# A nanobody interface with a bacterial GmrSD C-terminal domain protein

The starting design is a nanobody (VHH) that sits against a largely helical surface of its target, a bacterial GmrSD restriction endonuclease C-terminal domain-containing protein. All structures and effects on binding described here are computed, and none has been measured.

Target sequence: MEKFFNDDDWNYEIDLDEDCQSTRQELLILTSREPVKFTNPRNCVVRSGMWLDEYTGDEFKIANKMDIDHIIPRLYAHSHGGDAWPAQKKTQFSNDPINLVLTGRKETRKKNQKGPARYLPREEFICEYVALWKIIAERYNLDMHQRDKNIISKRLTTCQSNTD

Starting nanobody: QVQLQESGGGLVQAGGSLRLSCAASEHTSTIQVRGWFRQAPGKEREFVAAINNSSRTRYYADSVKGRFTISRDNAKRTQYLQMSSLKPEDTAVYYCAASARKSFPGSAGFYNYWGQGTQVTVSS

Predicted starting complex, target first:
């Protein structure tokens, strides 16, 4: 029987390294294509920058127009073995940069907690997206729905491109 | 499961040159970016260089531009860092890394695979 999902265990709004910048703010700084501007002189909260939404191809200049999306959603992970993890591992998964994308609010709602069989981003990101699903699941020893495993395997086959 | 192993580190005098190699344990066809990072004692790990595997676009930290060159050989499953005009401040443990993600080659957190590190010491 699967344990109840507890938001506190899967929290990603925390300032883990105590530098006044939450995981969201750190991600905004790291992924801006231009220098960011902050809301105040302490540089804790990002106001603006330049972001490419990898799921849609849209460009954003205002930070509060975007949300963090987990490539493997937290509820998906909870349902596939993550419910048994210690709290520290749940927090690690929720804040691991390889599992994070900034995307528009509409797209986070569209993807929700779906696996790759039910949601894929724009074509230009699909190969990265399915590779990351595989890599993250391996890192965290997560299982997946068979339908999602099948899509990942199928798409990775067409993504095999060697350039010299 | 990909494993990375660095080689070629050592002691060299300032102004000298050194070439680091990094071998992957298996074919890495899903890898989009190959990178090098370094960490000096008491400091955070910092970006050195990266190469986009398909386009061959190269990225360098400002502190190494013009002195270091990254390259890769997919047939040998190997990436290289050629270091020239070495300075004492280049002293660090150097790590090779690889990522399935094309974007943000300077951000260590986005790299999926890491080597064990090789020591480079530049004496004055």
């Amino acid at each position: 029987m699967e344990k109840f999902f507890n938001d506190d265990d899967w929290n990603y709004e925390i300032d883990l390294d105590e530098d006044c910048q939450s995981t969201r703010q750190e991600l905004l700084i790291l992924t801006s294509r231009e220098p960011v501007k902050f809301t105040n002189p302490r540089n804790c909260v990002v106001r603006s920058g330049m972001w490419l939404d990898e799921y849609t191809g849209d460009e954003f200049k205002i930070a509060n127009k975007m949300d963090i999306d987990h490539i493997i959603p937290r509820l998906y992970a909870h349902s596939h073995g993550g419910d048994a993890w210690p709290a520290q591992k749940k927090t690690q998964f929720s804040n691991d940069p390889i599992n994070l994308v900034l995307t528009g609010r509409k797209e986070t709602r569209k993807k929700n907690q779906k696996g790759p069989a039910r949601y894929l981003p724009r074509e230009e990101f699909i190969c990265e997206y399915v590779a990351l699903w595989k890599i993250i699941a391996e890192r965290y020893n997560l299982d997946m729905h068979q339908r999602d495993k099948n899509i990942i395997s199928k798409r990775l086959t067409t993504c095999q491109s060697n350039t010299d | 499961q990909v494993q990375l192993q660095e080689s070629g580190g050592g002691l060299v005098q300032a102004g000298g040159s050194l070439r680091l190699s990094c071998a992957a344990s298996e074919h890495t066809s899903t890898i989009q970016v190959r990178g090098w990072f370094r960490q000096a004692p008491g400091k955070e790990r910092e970006f050195v260089a990266a190469i986009n595997n398909s386009s061959r676009t190269r990225y360098y930290a400002d502190s190494v531009k013009g002195r270091f060159t990254i390259s890769r050989d997919n047939a040998k499953r190997t990436q290289y860092l050629q270091m020239s005009s070495l300075k004492p401040e280049d002293t660090a443990v150097y790590y090779c890394a690889a990522s399935a993600r094309k974007s943000f080659p300077g951000s260590a957190g986005f790299y999926n695979y890491w080597g064990q590190g090789t020591q480079v010491t530049v004496s004055s």

Residues are numbered sequentially along each chain, without an antibody numbering scheme. CDR3 supplies most of the contacts. Its F104 and F110 lie on a patch formed by target L27, T31 and P97, while A100, R101, K102, N112 and Y113 meet the target helix carrying E128, L132, I135 and R139. From CDR1, T30 rests on target A131 and L156. CDR2 residue R56 and framework residue N74 reach the target's C-terminal tail.

Each variant is built from and compared with the working design, meaning the best design up to that point.

## CDR3 and the contacts with the target's tail

The predicted effect of F104R is that binding gets much weaker. Binder F104 lies against target T31, and with arginine in its place the complex cannot be modeled reliably. A flat, nonpolar ring probably suits this surface better than a flexible, charged chain. Phenylalanine stays.

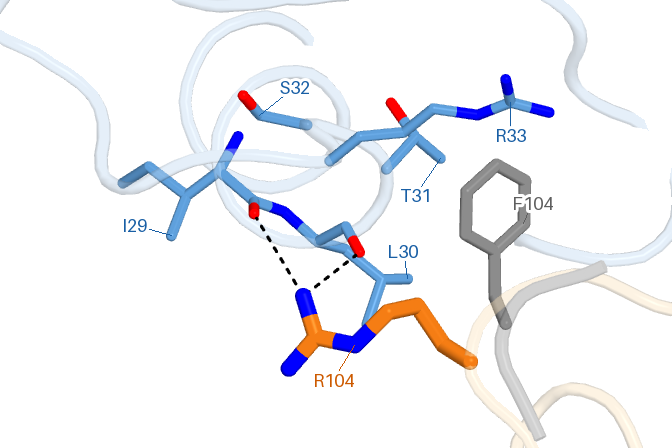
F104R beside target L30, T31 and R33, with the old side chain in gray, the new one in orange and target residues in blue. These views use one predicted model apiece and draw its polar contacts as dashes; some don't hold up in repeat predictions, and the text doesn't count them.

Were the binder to take on S54A, the expected result would be essentially unchanged binding. Neither serine nor alanine at this CDR2 position keeps up a contact with the target, so the hydroxyl appears dispensable. Binder N74 also loses its hydrogen bond to the backbone of target T163, at no evident cost. The change is not kept.

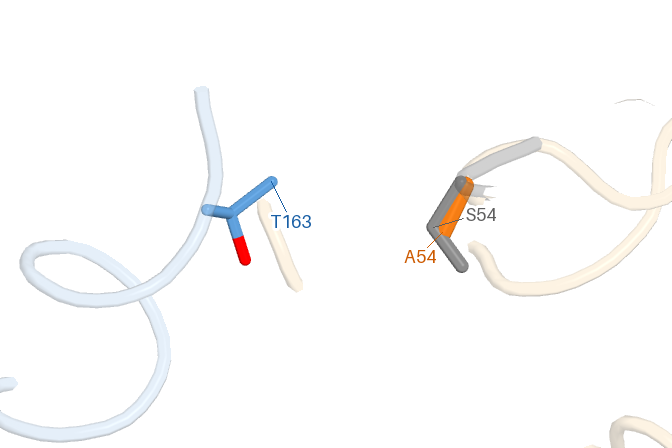
S54A in CDR2, shown with target T163.

A100Q and S103T together are expected to lower affinity sharply. In the working design, A100 contacts target L132 and S103 forms a hydrogen bond with target E54, but the variant has no dependable placement on the target. Glutamine may crowd the helix, or threonine's extra methyl may disturb the loop. The two effects cannot be separated, and both changes are dropped.

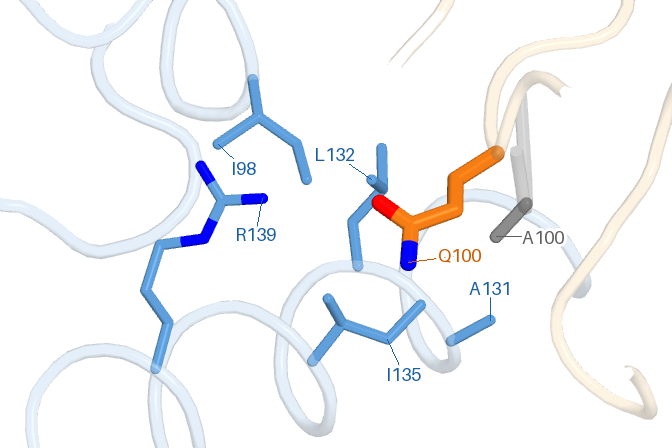
A100Q among target I98, A131, L132, I135 and R139.

For R56K, the predicted verdict is an equivalent binder. Arginine rests against target D164 and hydrogen-bonds to its backbone, whereas lysine only grazes that residue. The bond from binder N74 to target T163 disappears as well. These tail contacts seem to contribute little, perhaps because chain ends tend to be mobile and exposed to water. R56 is retained.

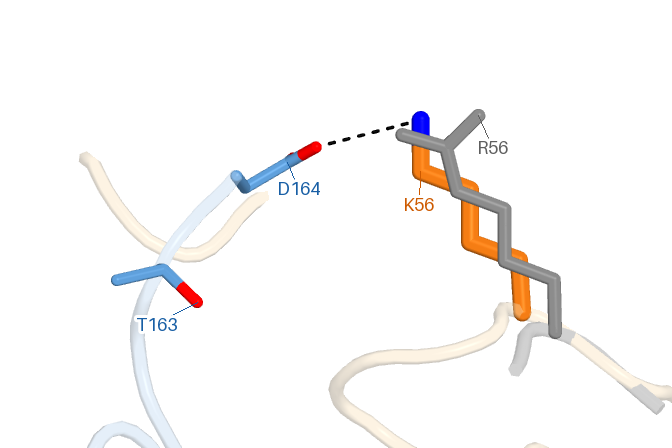
R56K next to target T163 and D164.

The computed effect of R101S with F110Y is that binding gets far weaker. Binder R101 donates a hydrogen bond to the backbone of target L100 and lies against L132, while binder F110 covers target L27, T31 and P97. No trustworthy bound structure emerges for the variant. Serine lacks arginine's reach, and tyrosine brings a hydroxyl to a mostly nonpolar patch, so either could be responsible. Neither is adopted.

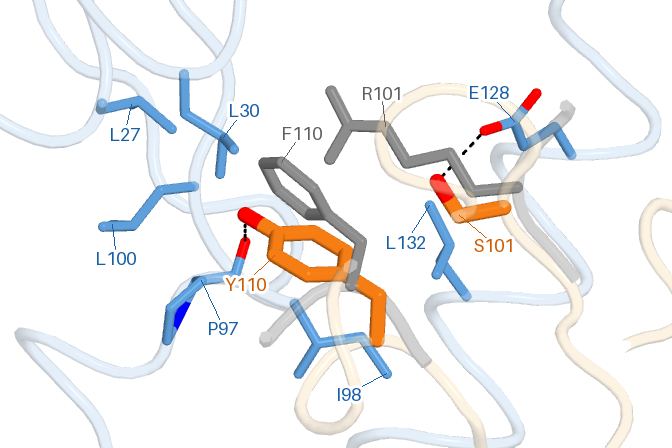
R101S and F110Y with target L27, L30, P97, I98, L100, E128 and L132.

## CDR1 and CDR3 against the target helices

Were the binder to take on T30Y, the predicted result would be an improvement in binding. Tyrosine keeps threonine's contacts with target A131 and L156 and extends to I135. The larger ring plausibly covers more of this hydrophobic surface, and the gain comes even though binder N74 loses its bond to target T163. T30Y enters the working design.

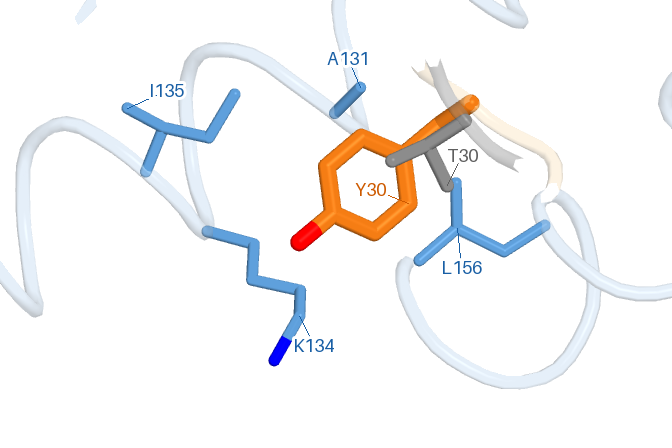
T30Y against target A131, K134, I135 and L156.

F110S in the binder is expected to lower affinity greatly. In the working design, the phenyl ring touches target L27, L30, T31 and P97. With serine, the nanobody cannot be positioned with confidence. A small polar side chain would presumably leave this patch uncovered, giving up the benefit of shielding it from water. F110 remains.

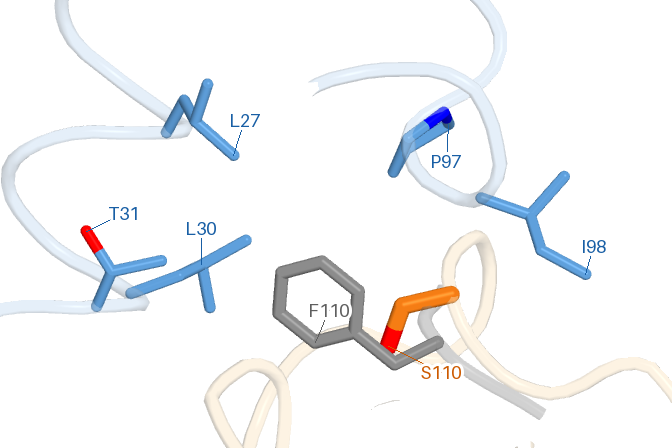
F110S at the patch of target L27, L30, T31, P97 and I98.

The K102R variant is predicted to be an equivalent binder. Both residues lie against target E128 and hydrogen-bond to it through their own backbone, and arginine adds a salt bridge to the same glutamate. The new pairing may only repay the cost of stripping water from the two charges. The working design keeps lysine.

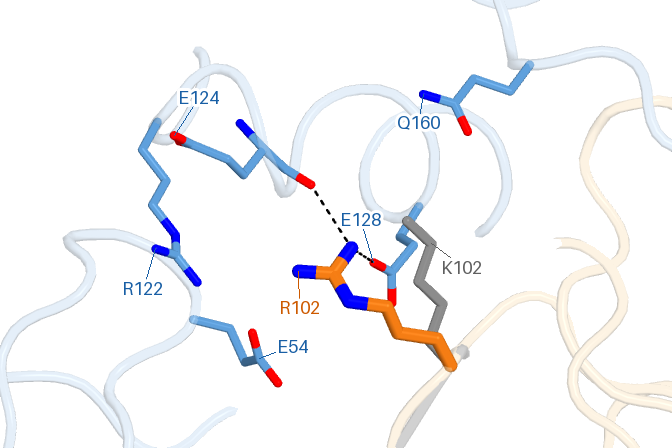
K102R with target E54, R122, E124, E128 and Q160.

The modeled effect of S107T is that binding gets stronger. Serine and threonine both contact target L30, but the interface grows elsewhere: binder S29 meets target C159, and binder R101 gains hydrogen bonds to the backbone of target P97 and I98. Threonine's methyl may fit the leucine better, or its branched side chain may steady CDR3 in a shape that seats R101 more fully. S107T is carried forward.

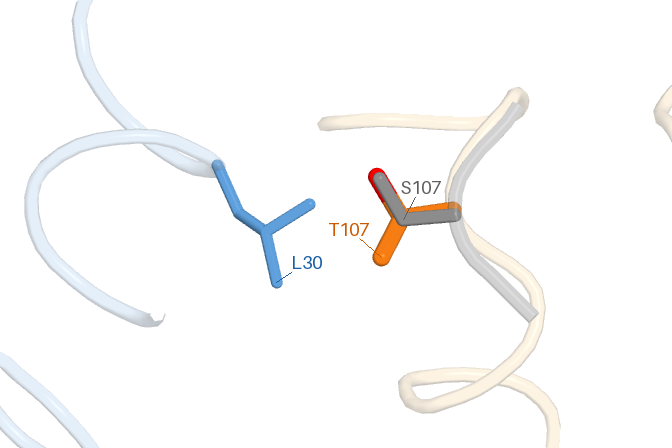
S107T beside target L30.

Were the binder to take on A100R and Y113L, the expected result would be a large loss of binding. Binder A100 now sits at the edge of contact with target E128, A131, L132 and I135, and binder Y113 rests on I135. The variant yields no reliable complex. Arginine may be too bulky so close to the helix, as glutamine may be, but removal of the tyrosine ring could also contribute. Both changes are discarded.

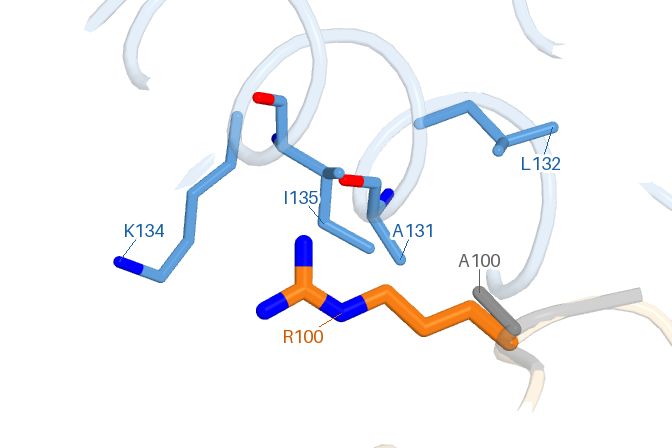
A100R laid onto the earlier design's pose, near target A131, L132, K134 and I135.

## The target loop around P97 and the neighboring helix

R101V in the binder is expected to lower affinity for the target. Valine preserves the contact with target L132 but cannot reproduce arginine's hydrogen bonds to the backbone of target P97, I98 and L100. New contacts from binder Q1 to target E138 and from binder S29 to target Q160 do not make up the difference. The loop appears to reward a long side chain that donates hydrogen bonds to its carbonyls, and R101 stays.

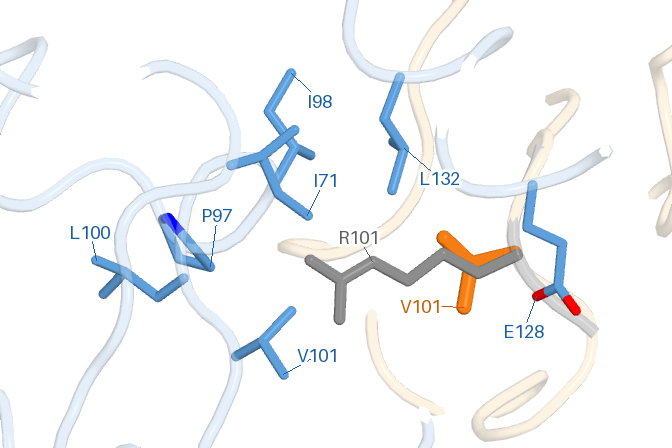
R101V among target P97, I98, L100, E128 and L132.

For N112D, the computed verdict is an equivalent binder. Like asparagine, aspartate lies against target I135 and bonds to target R139 through its backbone. The added negative charge forms no salt bridge with that arginine. Binder N53 and R72 gain hydrogen bonds to target N162 without apparent benefit, again suggesting that bonds to the tail count for little. The change is set aside.

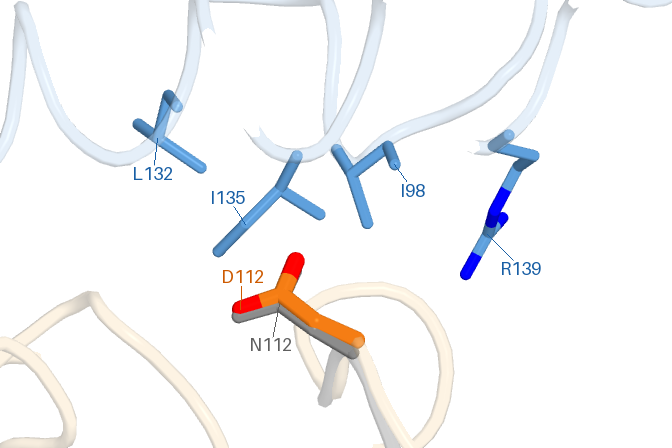
N112D with target I98, L132, I135 and R139.

The predicted effect of R101S alone is that binding gets much weaker. Serine hydrogen-bonds to target E128 but gives up both the bonds to the target loop and the L132 contact. Neighboring binder K102 also loses its hold on E128. These further losses may explain why serine fares worse than valine. R101S could therefore account for the earlier result with F110Y, whose own effect remains unknown. Arginine is kept.

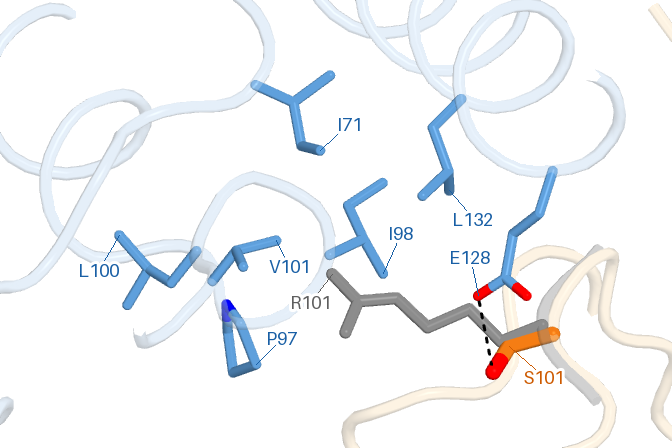
R101S among target P97, I98, L100, E128 and L132.

## CDR2 and the surface around target I135

Were the binder to take on N53Y and N112A, the modeled result would be improved binding. In CDR2, N53 contacts target N162, whereas tyrosine only brushes S161, N162 and T163. Alanine at binder position 112 retains the contact with target I135 and the backbone bond to target R139. Elsewhere, binder S103 loses its bond to target E54. These contacts do not explain the gain, and neither change can be credited alone. Both join the working design.

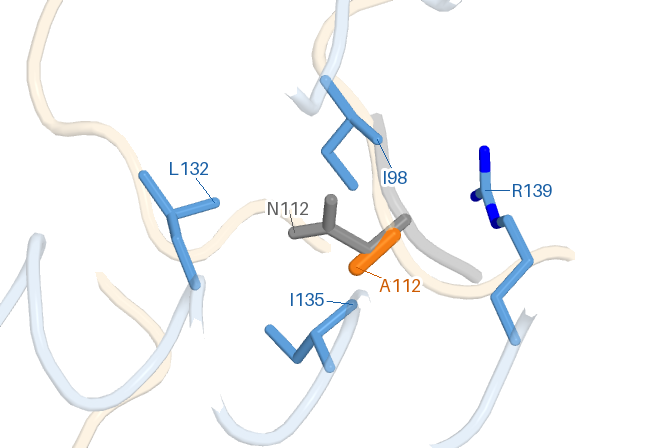
N112A with target I98, L132, I135 and R139.

Y30F in the binder is expected to leave affinity about intact. Phenylalanine keeps the contacts that tyrosine now makes with target A131, K134, I135 and L156, though not the one with C159. Binder S29 picks up a contact with target Q160. This suggests that the advantage over threonine comes from the aromatic ring, with little owed to the hydroxyl. Y30 is retained.

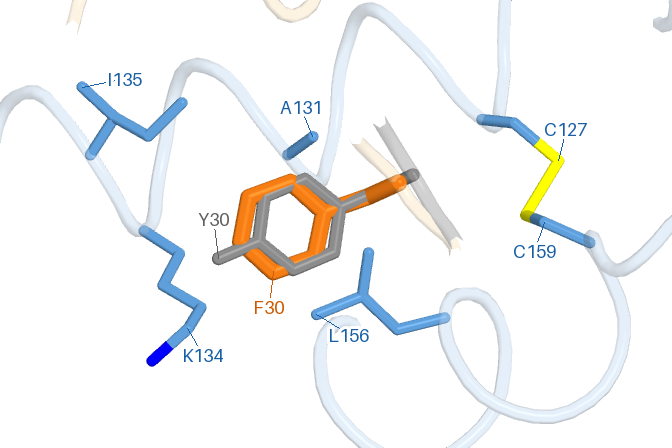
Y30F against target A131, K134, I135, L156 and C159.

The variant combining A112G and Y113H is predicted to be an equivalent binder. Alanine's contact with target I135 and backbone bond to R139 give way to glancing contacts with these residues and I98. Histidine only skims I135, where tyrosine rests more firmly, and binder R101 loses its bond to target P97. This end of CDR3 seems to tolerate looser packing, although the contacts do not show why. Neither change is kept.

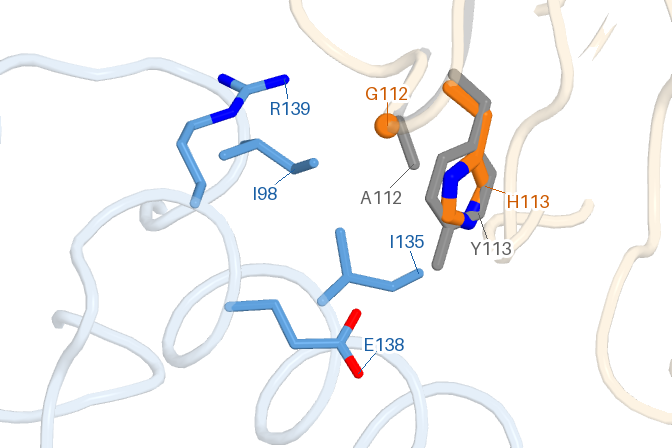
A112G and Y113H near target I98, I135, E138 and R139.

## Aromatic residues of CDR3 and CDR2

The computed effect of F110R is that binding gets weaker. Phenylalanine covers target L27, T31 and P97, whereas arginine makes only marginal contact with T31 and I98. Binder R101 trades its bonds to target P97 and I98 for salt bridges with target E54 and E128. Binder K76 pairs with target D164, and binder S29 leaves target C159. The new charge pairs apparently cannot replace nonpolar packing, though arginine's long chain may make it less damaging than serine. F110 stays.

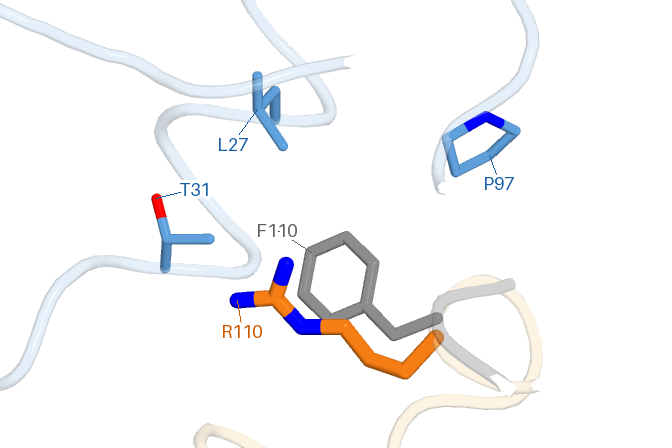
F110R beside target L27, T31 and P97.

Were the binder to take on Y53T and Y111E, the predicted result would be a severe loss of binding. Both positions touch the target only lightly: position 53 goes from skimming target S161, N162 and T163 to T163 alone, and position 111 remains near target I98 and R139. Elsewhere, binder S29 parts from target C159, binder Y30 from target K134, and binder S103 loses a hydrogen bond to target R33. Y111 may help support the shape of CDR3, but the direct contacts explain little and neither change is tested alone. Both are rejected.

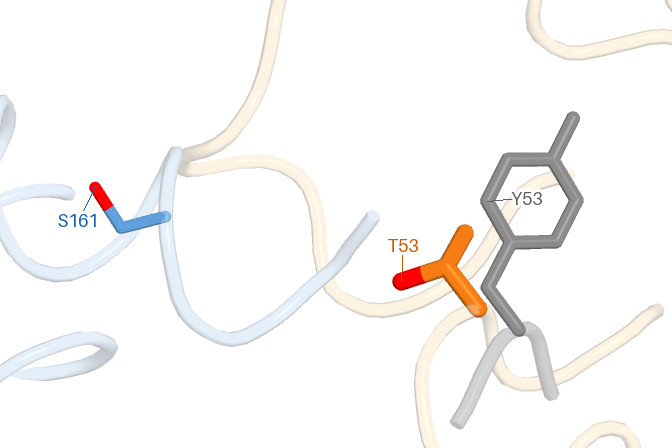
Y53T beside target S161.

## The interface as a whole

The best design overall carries T30Y, N53Y, S107T and N112A. It is predicted to bind far better than the starting nanobody, and its interface is modeled with confidence.

Final nanobody: QVQLQESGGGLVQAGGSLRLSCAASEHTSYIQVRGWFRQAPGKEREFVAAINYSSRTRYYADSVKGRFTISRDNAKRTQYLQMSSLKPEDTAVYYCAASARKSFPGTAGFYAYWGQGTQVTVSS

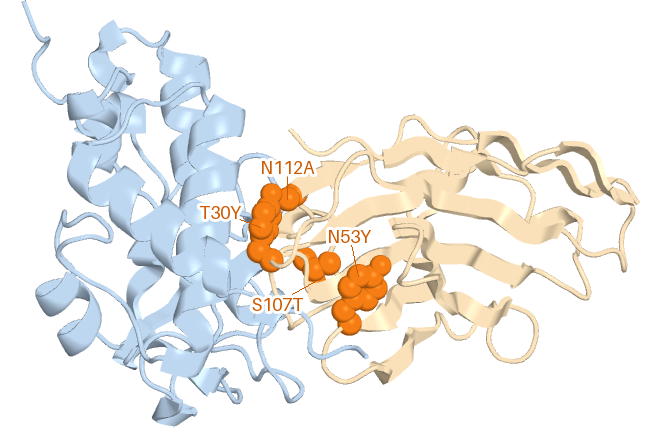
The final complex, with the target in pale blue, the binder in pale orange and side chains that differ from the start as orange spheres.

The predictions favor a binder anchored through CDR3. Position 101 calls for arginine, which lies along target L132 while bonding to the backbone of target P97, I98 and L100. Phenylalanines are favored at binder positions 104 and 110, over the patch around target T31, and threonine is preferred to serine at 107, beside target L30. In CDR1, position 30 benefits from a tyrosine or phenylalanine ring spanning target A131, I135 and L156.

Binder positions 54, 56 and 102 accept conservative changes, and 112 and 113 also show some latitude. Y53 and A112 are favored as a pair. The models argue against small polar or charged replacements for F110, arginine at 104 and short side chains at 101. With less certainty, since the evidence comes from paired changes, they also discourage bulk at 100 and an acid at 111. Added salt bridges and hydrogen bonds to the tail bring no predicted gain, so this target appears best served by aromatic cover on its nonpolar patches and an arginine reaching its loop backbone.